# Shaping a minibinder for a ribonuclease HI surface

A protein surface that mixes greasy and polar groups poses a double problem: a binder must shield the hydrocarbon from water while replacing the hydrogen bonds that polar groups give up on burial. The site considered here, on a ribonuclease HI family protein from Chloroflexota, is such a surface, with tryptophans and aliphatic side chains among asparagines and basic residues. All structures and outcomes below are computed from models of the interface, not measured.

Target sequence: MRDPAPKSESPDTAYEIIFDGGAIGNPGKGYGSFVIRNADGMVKRQRVEFGDWVTNNQAEYRTLIEALLWLQTFAGECARSVAITIYGDSVLVINQIEGNWKVRNSKLMPLFSEATALLAQFGEVRLKWQPRAASVRVLGH

Starting binder, 81 residues: RFSFDMDKYDLLFAQFRSDDVDDSYADDPDTEDILDSLDLSPDNLRRMRRSYRAFMNDPRISPRQKRLARRFYRRLLRRAQ

Backbone model:
Amino acid sequence: MRDPAPKSESPDTAYEIIFDGGAIGNPGKGYGSFVIRNADGMVKRQRVEFGDWVTNNQAEYRTLIEALLWLQTFAGECARSVAITIYGDSVLVINQIEGNWKVRNSKLMPLFSEATALLAQFGEVRLKWQPRAASVRVLGH
Amino acid sequence: RFSFDMDKYDLLFAQFRSDDVDDSYADDPDTEDILDSLDLSPDNLRRMRRSYRAFMNDPRISPRQKRLARRFYRRLLRRAQ
């Protein structure tokens, strides 16, 4: 009657997310892309579009949210065991999520709230800033 | 919890290391979001000044990048008044 506990058999418990978002005409047409990878290589690569009247900061947040939503669904009930390292070139997003900077923009507040709520569903989370060129080398803009 | 590798005050100026920062940056809504987010207490202003001076003295930073950082830093100081 006792079935095994296959939850520890998840393919991996450590993932990297690299994301970048922007807008053509800031504000303007919003876009982003992200990759998620583990020790064995690429797990997900995706481009997204956010429509018109989006700022670069909004696109950065929305792209991160999309990556986190995908990983949450992919990890399922194992999300609490997943460690994430997140690379991006947005000093604003990184510092606001880390609590170093306030969130005062009413358009960013709901995005900040959603991103932090999603991050709370995972285990260890680490954010690292990197120049955009480093992200583009992986994301292929 | 969360962590990052760079001093948070040095990270404030890291954005200007990229060659693709737009010349209109100082006037765009993204820069306003950054300025609105900062805690401009005297202690933090002192640390920001240290990071600013380190950035401006770095020979790897181009004159254009230094001009953009200087414009940003002047706006930051005006808000602190």
């Amino acid at each position: 009657m006792r079935d095994p506990a296959p939850k520890s058999e998840s393919p991996d418990t450590a993932y990297e997310i690299i994301f970048d978002g922007g807008a053509i005409g800031n504000p303007g047409k919003g876009y982003g892309s992200f990759v998620i990878r583990n020790a064995d290589g690429m797990v997900k690569r995706q481009r997204v579009e956010f429509g018109d009247w989006v700022t670069n900061n909004q696109a950065e947040y929305r792209t991160l949210i999309e990556a986190l939503l995908w990983l949450q669904t992919f990890a399922g009930e194992c999300a609490r065991s997943v460690a994430i390292t997140i690379y991006g070139d947005s000093v604003l997003v990184i510092n606001q999520i880390e609590g170093n900077w306030k969130v005062r923009n009413s358009k960013l507040m709901p995005l900040f709230s959603e991103a932090t709520a999603l991050l709370a569903q995972f285990g260890e989370v680490r954010l690292k800033w990197q120049p955009r060129a480093a992200s583009v080398r992986v994301l292929g803009h | 919890r969360f962590s990052f590798d760079m001093d948070k005050y040095d990270l404030l100026f890291a954005q200007f290391r990229s060659d693709d920062v737009d010349d209109s940056y100082a006037d765009d809504p993204d820069t306003e979001d950054i300025l609105d987010s900062l805690d401009l207490s005297p202690d933090n202003l002192r640390r920001m000044r240290r990071s600013y001076r380190a950035f401006m003295n770095d020979p790897r930073i181009s004159p254009r990048q230094k001009r953009l950082a200087r414009r940003f830093y002047r706006r930051l100081l005006r808000r602190a008044q």

The binder's first helix lies against target Val91, Trp101 and Trp129. Its second reaches target Leu92, Trp101 and a polar patch around Asn56 and Asn57. Each round makes two changes to the baseline, the best design so far, and they are carried forward only if the prediction improves.

## Round 1: L11M and S37A

With L11M and S37A, predicted binding is essentially unchanged. In the first helix, Met11 keeps leucine's contacts with target Val91 and Trp129 and also reaches Ile94. In the second, Ala37 lacks the hydroxyl that bonded to target Gln96 and the Lys102 backbone, though its own backbone bond to Lys102 survives. Gain and loss may cancel, or both may be minor.

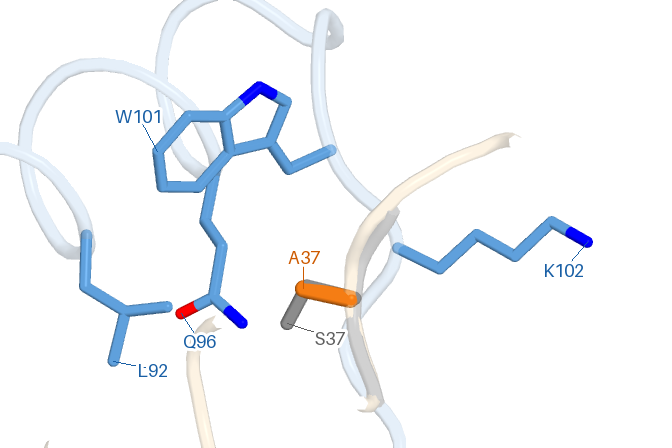
S37A beside target Gln96, Trp101 and Lys102, with the old side chain gray, the new one orange and target residues blue. Throughout, dashed lines are the polar contacts of just the one model drawn; the discussion ignores those that don't recur across predictions.

## Round 2: S3Q and Q15I

S3Q and Q15I give an expected weaker binder. In the opening loop, Gln3 hydrogen-bonds to target Glu124, Arg126 and the Val125 backbone, where serine made little contact. In the first helix, however, Ile15 loses glutamine's packing against target Val91, perhaps because a short, branched side chain cannot reach it.

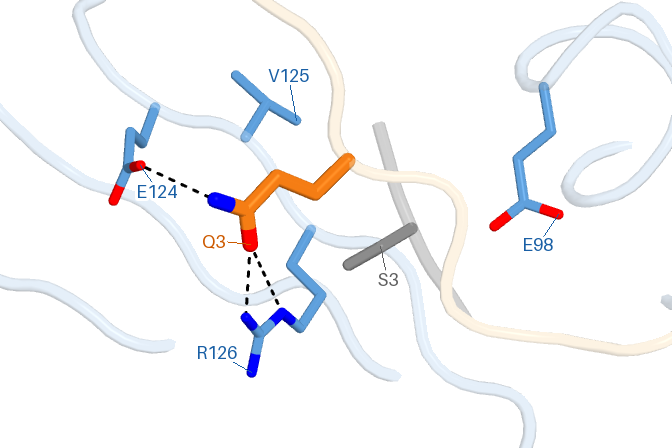
S3Q with target Glu124, Val125 and Arg126.

## Round 3: S3Y and F4W

Predicted affinity holds about level after S3Y and F4W. Tyr3 bonds to target Glu124 and rests on Arg126, while Trp4 simply takes over phenylalanine's contact with target Glu98. Binder Asp5 loses its salt bridge to Arg126, and binder Leu11 leaves Val91. The larger loop residues bring no net benefit.

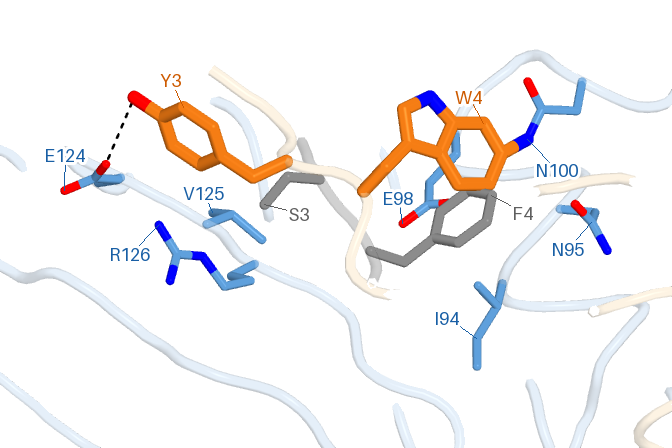
S3Y and F4W near target Glu98, Glu124 and Arg126.

## Round 4: K8P and L11M

The predicted effect of K8P and L11M is positive, and this design becomes the baseline. Pro8 touches target Asn100 as lysine did, and Met11 again adds target Ile94. Proline may steady the early part of the first helix while flexible methionine fits the hydrophobic patch. Because L11M had different partners here and in round 1, the credit cannot be divided.

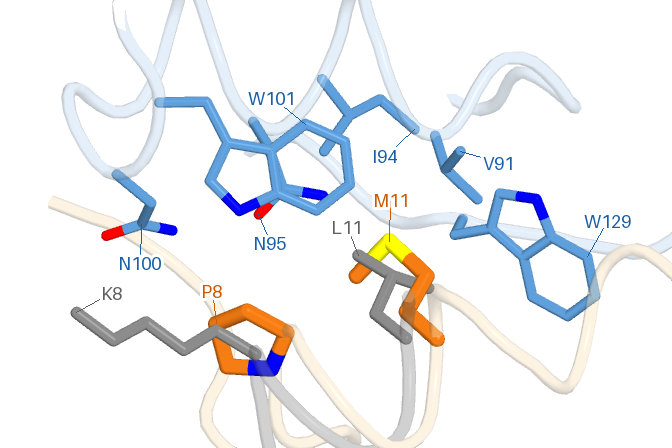
L11M and K8P with target Val91, Ile94, Asn100 and Trp129.

## Round 5: M11Y and D30Q

M11Y and D30Q lower predicted affinity sharply. Tyr11 keeps target Val91 and Trp129 but misses Ile94. In the second helix, Asp30 hydrogen-bonded to target Asn26, Asn56 and Asn57; Gln30 bonds only to Asn56. A compact carboxylate plausibly suits these clustered amides better than a longer, neutral group, although the tyrosine may share the blame.

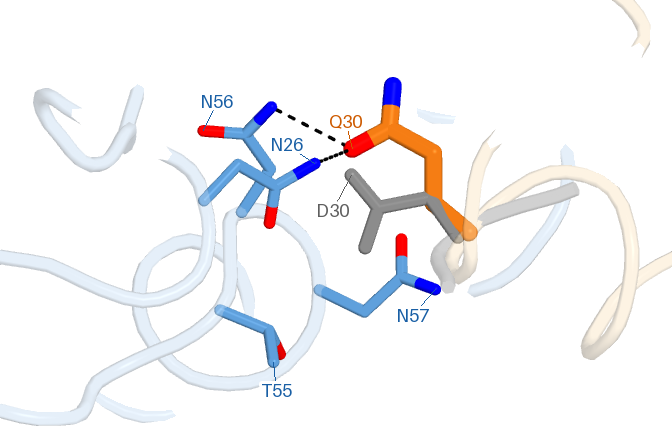
D30Q among target Asn26, Thr55, Asn56 and Asn57.

## Round 6: P8L and D20Y

After P8L and D20Y, the design is predicted to bind worse. Leu8 still touches target Asn100, but binder Met11 slips off Ile94. In the loop, Tyr20 lies against target Arg132 and Ala133, giving up aspartate's salt bridge to that arginine. Losing either the charge pair or proline's rigidity could be responsible.

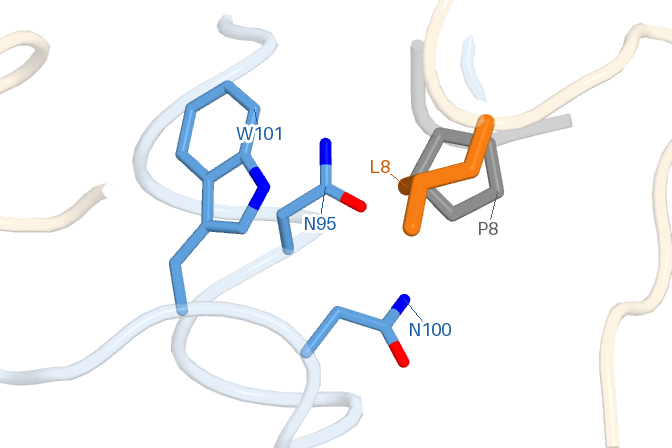
P8L near target Asn95, Asn100 and Trp101.

## Round 7: M11F and D28T

Predicted binding is reduced by M11F and D28T. Phe11 retains target Trp129 but loses Val91 and Ile94, suggesting that a rigid ring follows this surface less well than methionine. Thr28, just before the second helix, only grazes target Asn26, to which aspartate was hydrogen-bonded.

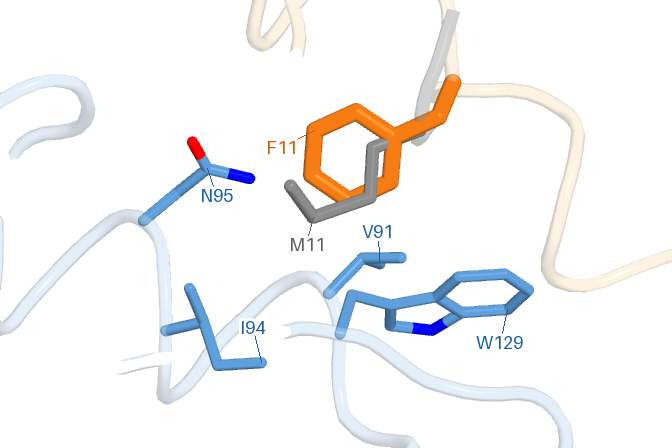
M11F with target Val91, Ile94 and Trp129.

## Round 8: S18F and I34F

S18F and I34F have a strongly negative predicted effect. Loop residue Phe18 reaches target Trp129 and Pro131, which serine did not, and Phe34 adds target Val91 to isoleucine's partners, Leu92 and Trp101. Yet binder Asp20 loses its salt bridge and binder Asp28 its hydrogen bond. The rings may disturb the fit despite touching more surface.

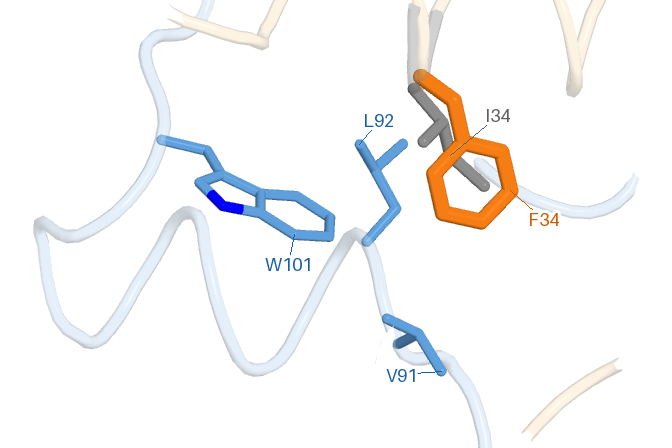
I34F against target Val91, Leu92 and Trp101.

## Round 9: D36E and L38M

D36E and L38M leave predicted binding much as it was. Glu36, late in the second helix, loses the backbone hydrogen bond to target Arg104, while Met38 covers target Trp101 as leucine did. This end of the helix appears to tolerate conservative changes.

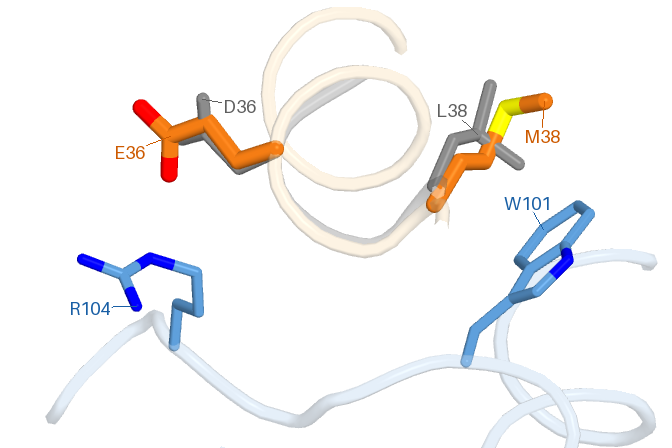
L38M and D36E with target Trp101 and Arg104.

## Round 10: D28G and L38I

The predicted effect of D28G and L38I is roughly neutral. Ile38 preserves the contact with target Trp101, so several aliphatic shapes seem to serve there. Gly28 gives up the bond to target Asn26, which suggests that this bond matters little and that Phe11 is the likelier problem in round 7.

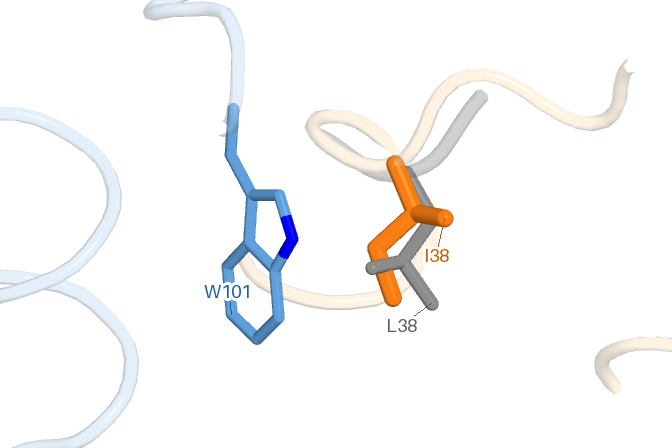
L38I beside target Trp101.

## Round 11: F2A and D22P

With F2A and D22P, predicted affinity is higher, and both changes enter the baseline. Phe2 only brushed the target in the previous baseline, and neither Ala2 nor Pro22 contacts it steadily; nor did Asp22. Binder Asp36 gains packing on target Arg104, but the contacts do not really explain the result. Proline might stiffen the loop between the helices.

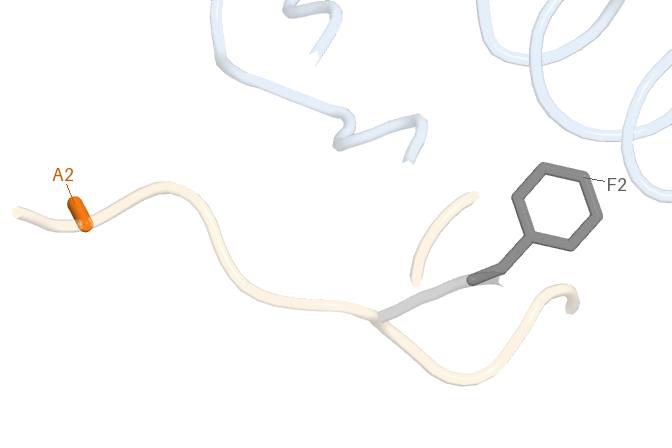
F2A, with the old binder laid onto the new pose and no target residue close enough to draw.

## Round 12: Q15L and D33S

Q15L and D33S yield an expected much weaker binder. Leu15 keeps the contact with target Val91. In the second helix, Asp33 bonded to target Asn57 and Asn105 and nestled against Leu92 and Leu108; Ser33 retains only the Asn105 bond. Serine is probably too small to span this site.

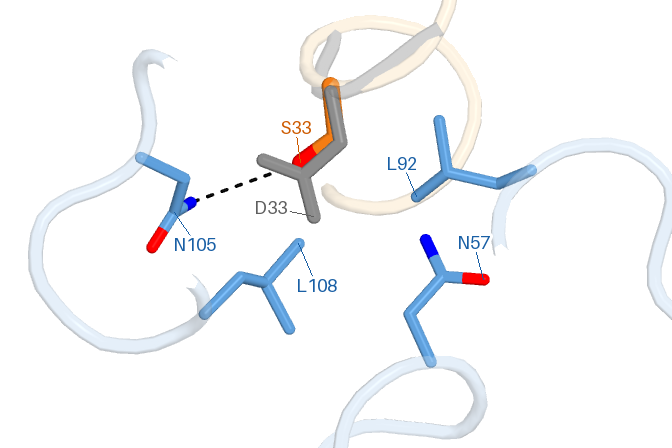
D33S with target Asn57, Leu92, Asn105 and Leu108.

## Round 13: P29E and I34Q

Predicted binding is greatly reduced with P29E and I34Q. Glu29 still meets target Thr55, but Gln34 keeps only Leu92, abandoning target Trp101. Binder Met11 and Gln15 also lose contacts. A polar amide is likely a poor substitute for hydrocarbon between these two hydrophobic target residues, though glutamate may contribute too.

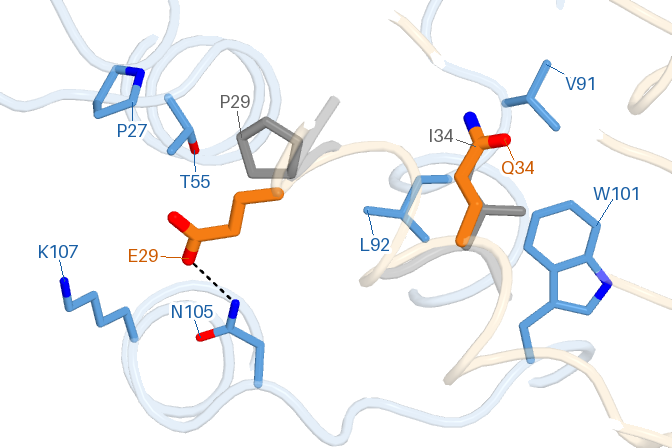
I34Q and P29E near target Thr55, Leu92 and Trp101.

## Round 14: P8K and D33Y

The design carrying P8K and D33Y is predicted to bind far worse. The restored Lys8 still touches target Asn100. Tyr33 keeps aspartate's packing and bonds to target Thr55, but forfeits the bonds to Asn57 and Asn105, and binder Asp30 loses contacts nearby. Filling this space seems no replacement for satisfying its amides.

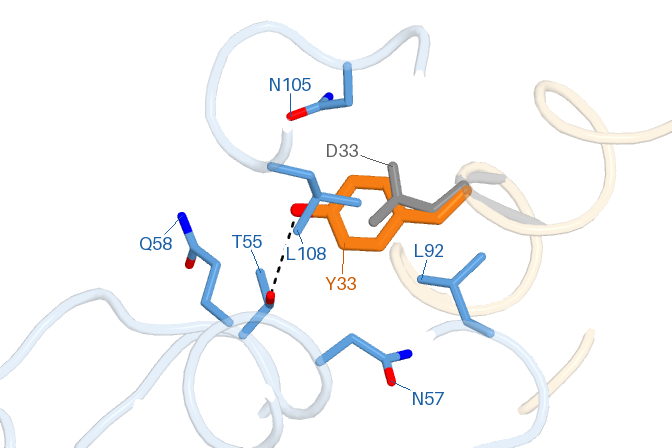
D33Y among target Thr55, Asn57, Leu92, Asn105 and Leu108.

## Round 15: P8L and D30E

P8L and D30E bring a large fall in predicted affinity. Leu8 touches target Asn95 as well as Asn100, while binder Met11 loses Ile94. Glu30 bonds to target Asn26 and Thr55 but no longer to Asn56 or Asn57. Since glutamate keeps the charge and glutamine also accompanied a large loss, aspartate's short reach may be what matters.

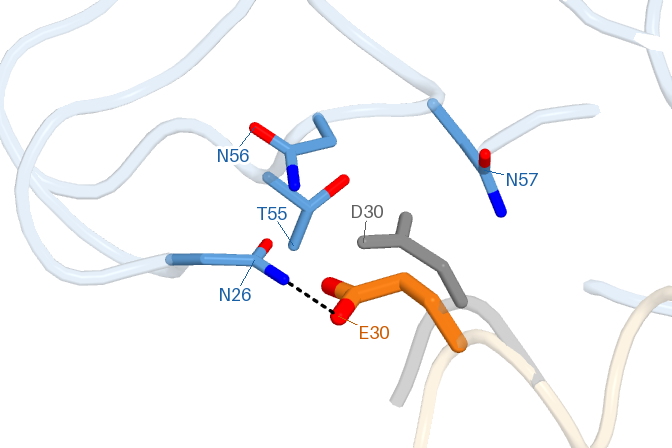
D30E with target Asn26, Thr55, Asn56 and Asn57.

## Round 16: M11H and D20I

For M11H and D20I, the predicted effect is strongly negative. His11 hardly meets target Val91 and loses Ile94 and Trp129, and binder Met6 leaves Trp129 too. Position 20 only skims target Arg132 before and after, so the polar ring on the hydrophobic patch is the more plausible cause.

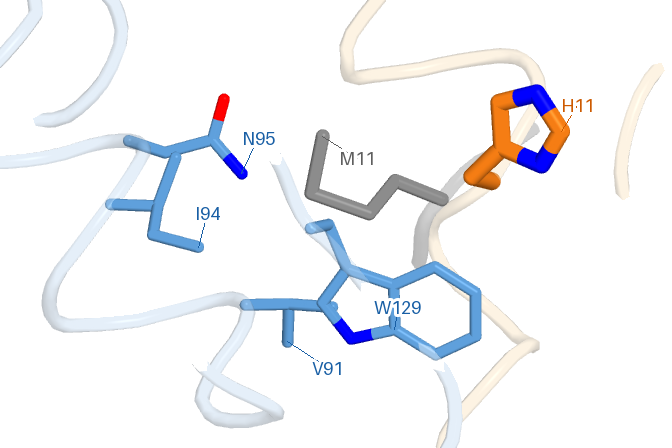
M11H near target Val91, Ile94 and Trp129.

## Round 17: R1Q and Q15F

R1Q and Q15F make an expected weaker binder. The terminal residue has no lasting target contact in either form. Phe15 largely loses glutamine's contact with target Val91, so greater hydrophobicity does not ensure better packing here.

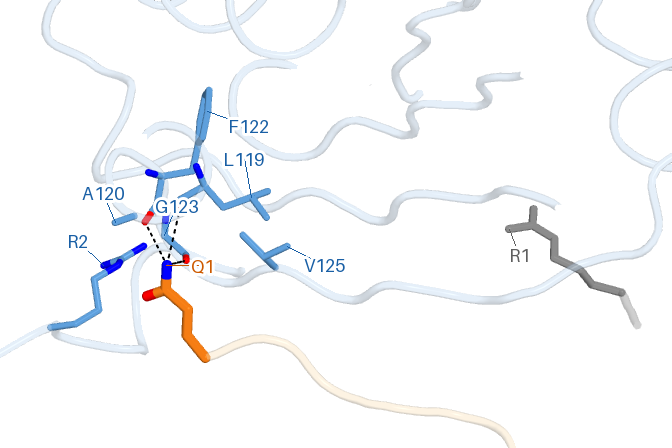
R1Q near target Leu119, Phe122 and Val125, with the old binder laid onto the new pose.

## Round 18: D28S and P29V

Predicted binding is improved by D28S and P29V, which join the baseline. Ser28 makes no steady contact, where aspartate made little. Val29, opening the second helix, keeps proline's contact with target Thr55 and adds Asn26. That packing may help, but binder Asp30 loses its hydrogen bonds to target Asn57, so the contacts explain the gain only partly.

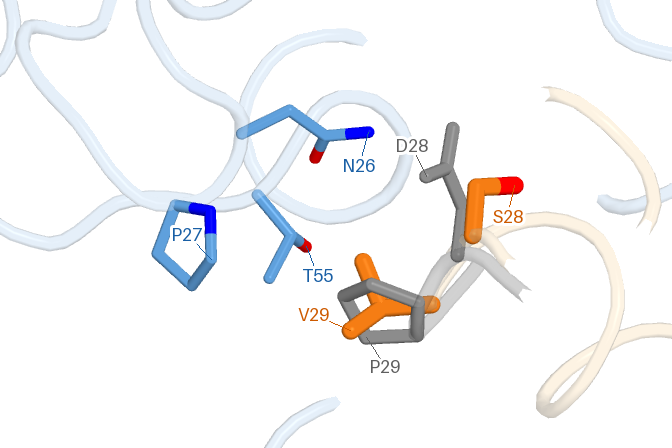
P29V and D28S with target Asn26, Pro27 and Thr55.

## The resulting design

The best design overall carries F2A, K8P, L11M, D22P, D28S and P29V. It is predicted to bind far better than the starting design, with a confidently modelled interface.

Final sequence: RASFDMDPYDMLFAQFRSDDVPDSYADSVDTEDILDSLDLSPDNLRRMRRSYRAFMNDPRISPRQKRLARRFYRRLLRRAQ

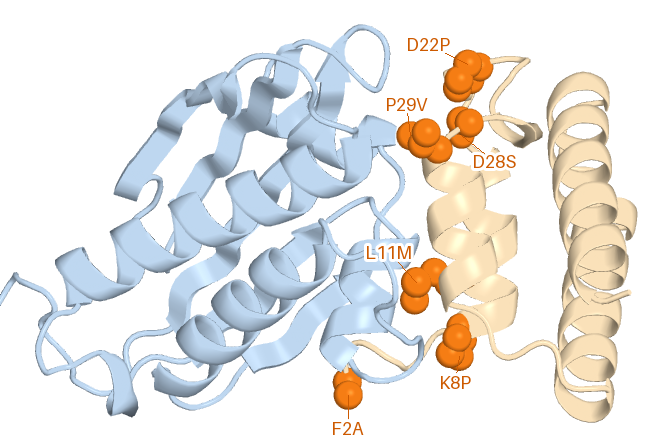
The final complex, with the target pale blue, the binder pale orange and side chains that differ from the start as orange spheres.

## What this target wants

Since changes came in pairs, preferences at single positions are inferences. The predictions favor aliphatic side chains on the target's hydrophobic patches: binder Met11 against Val91 and Trp129, and binder Ile34 against Leu92 and Trp101. Binder Leu12 and position 38 also cover Trp101, the latter accepting leucine, methionine or isoleucine.

At the polar patch, they favor short carboxylates: binder Asp30 for target Asn26 and Asn56, and binder Asp33 for target Asn57 and Asn105. Supporting binder residues are Pro8 by target Asn100, Gln15 on Val91, Asp20 paired with Arg132 and Val29 on Asn26 and Thr55.

The predictions argue against rings at binder position 11, bulky or polar replacements at 34, hydrophobic replacements at 15, and resizing either central aspartate. Extra contacts from the binder's opening loop bring no predicted gain in the pairs tried.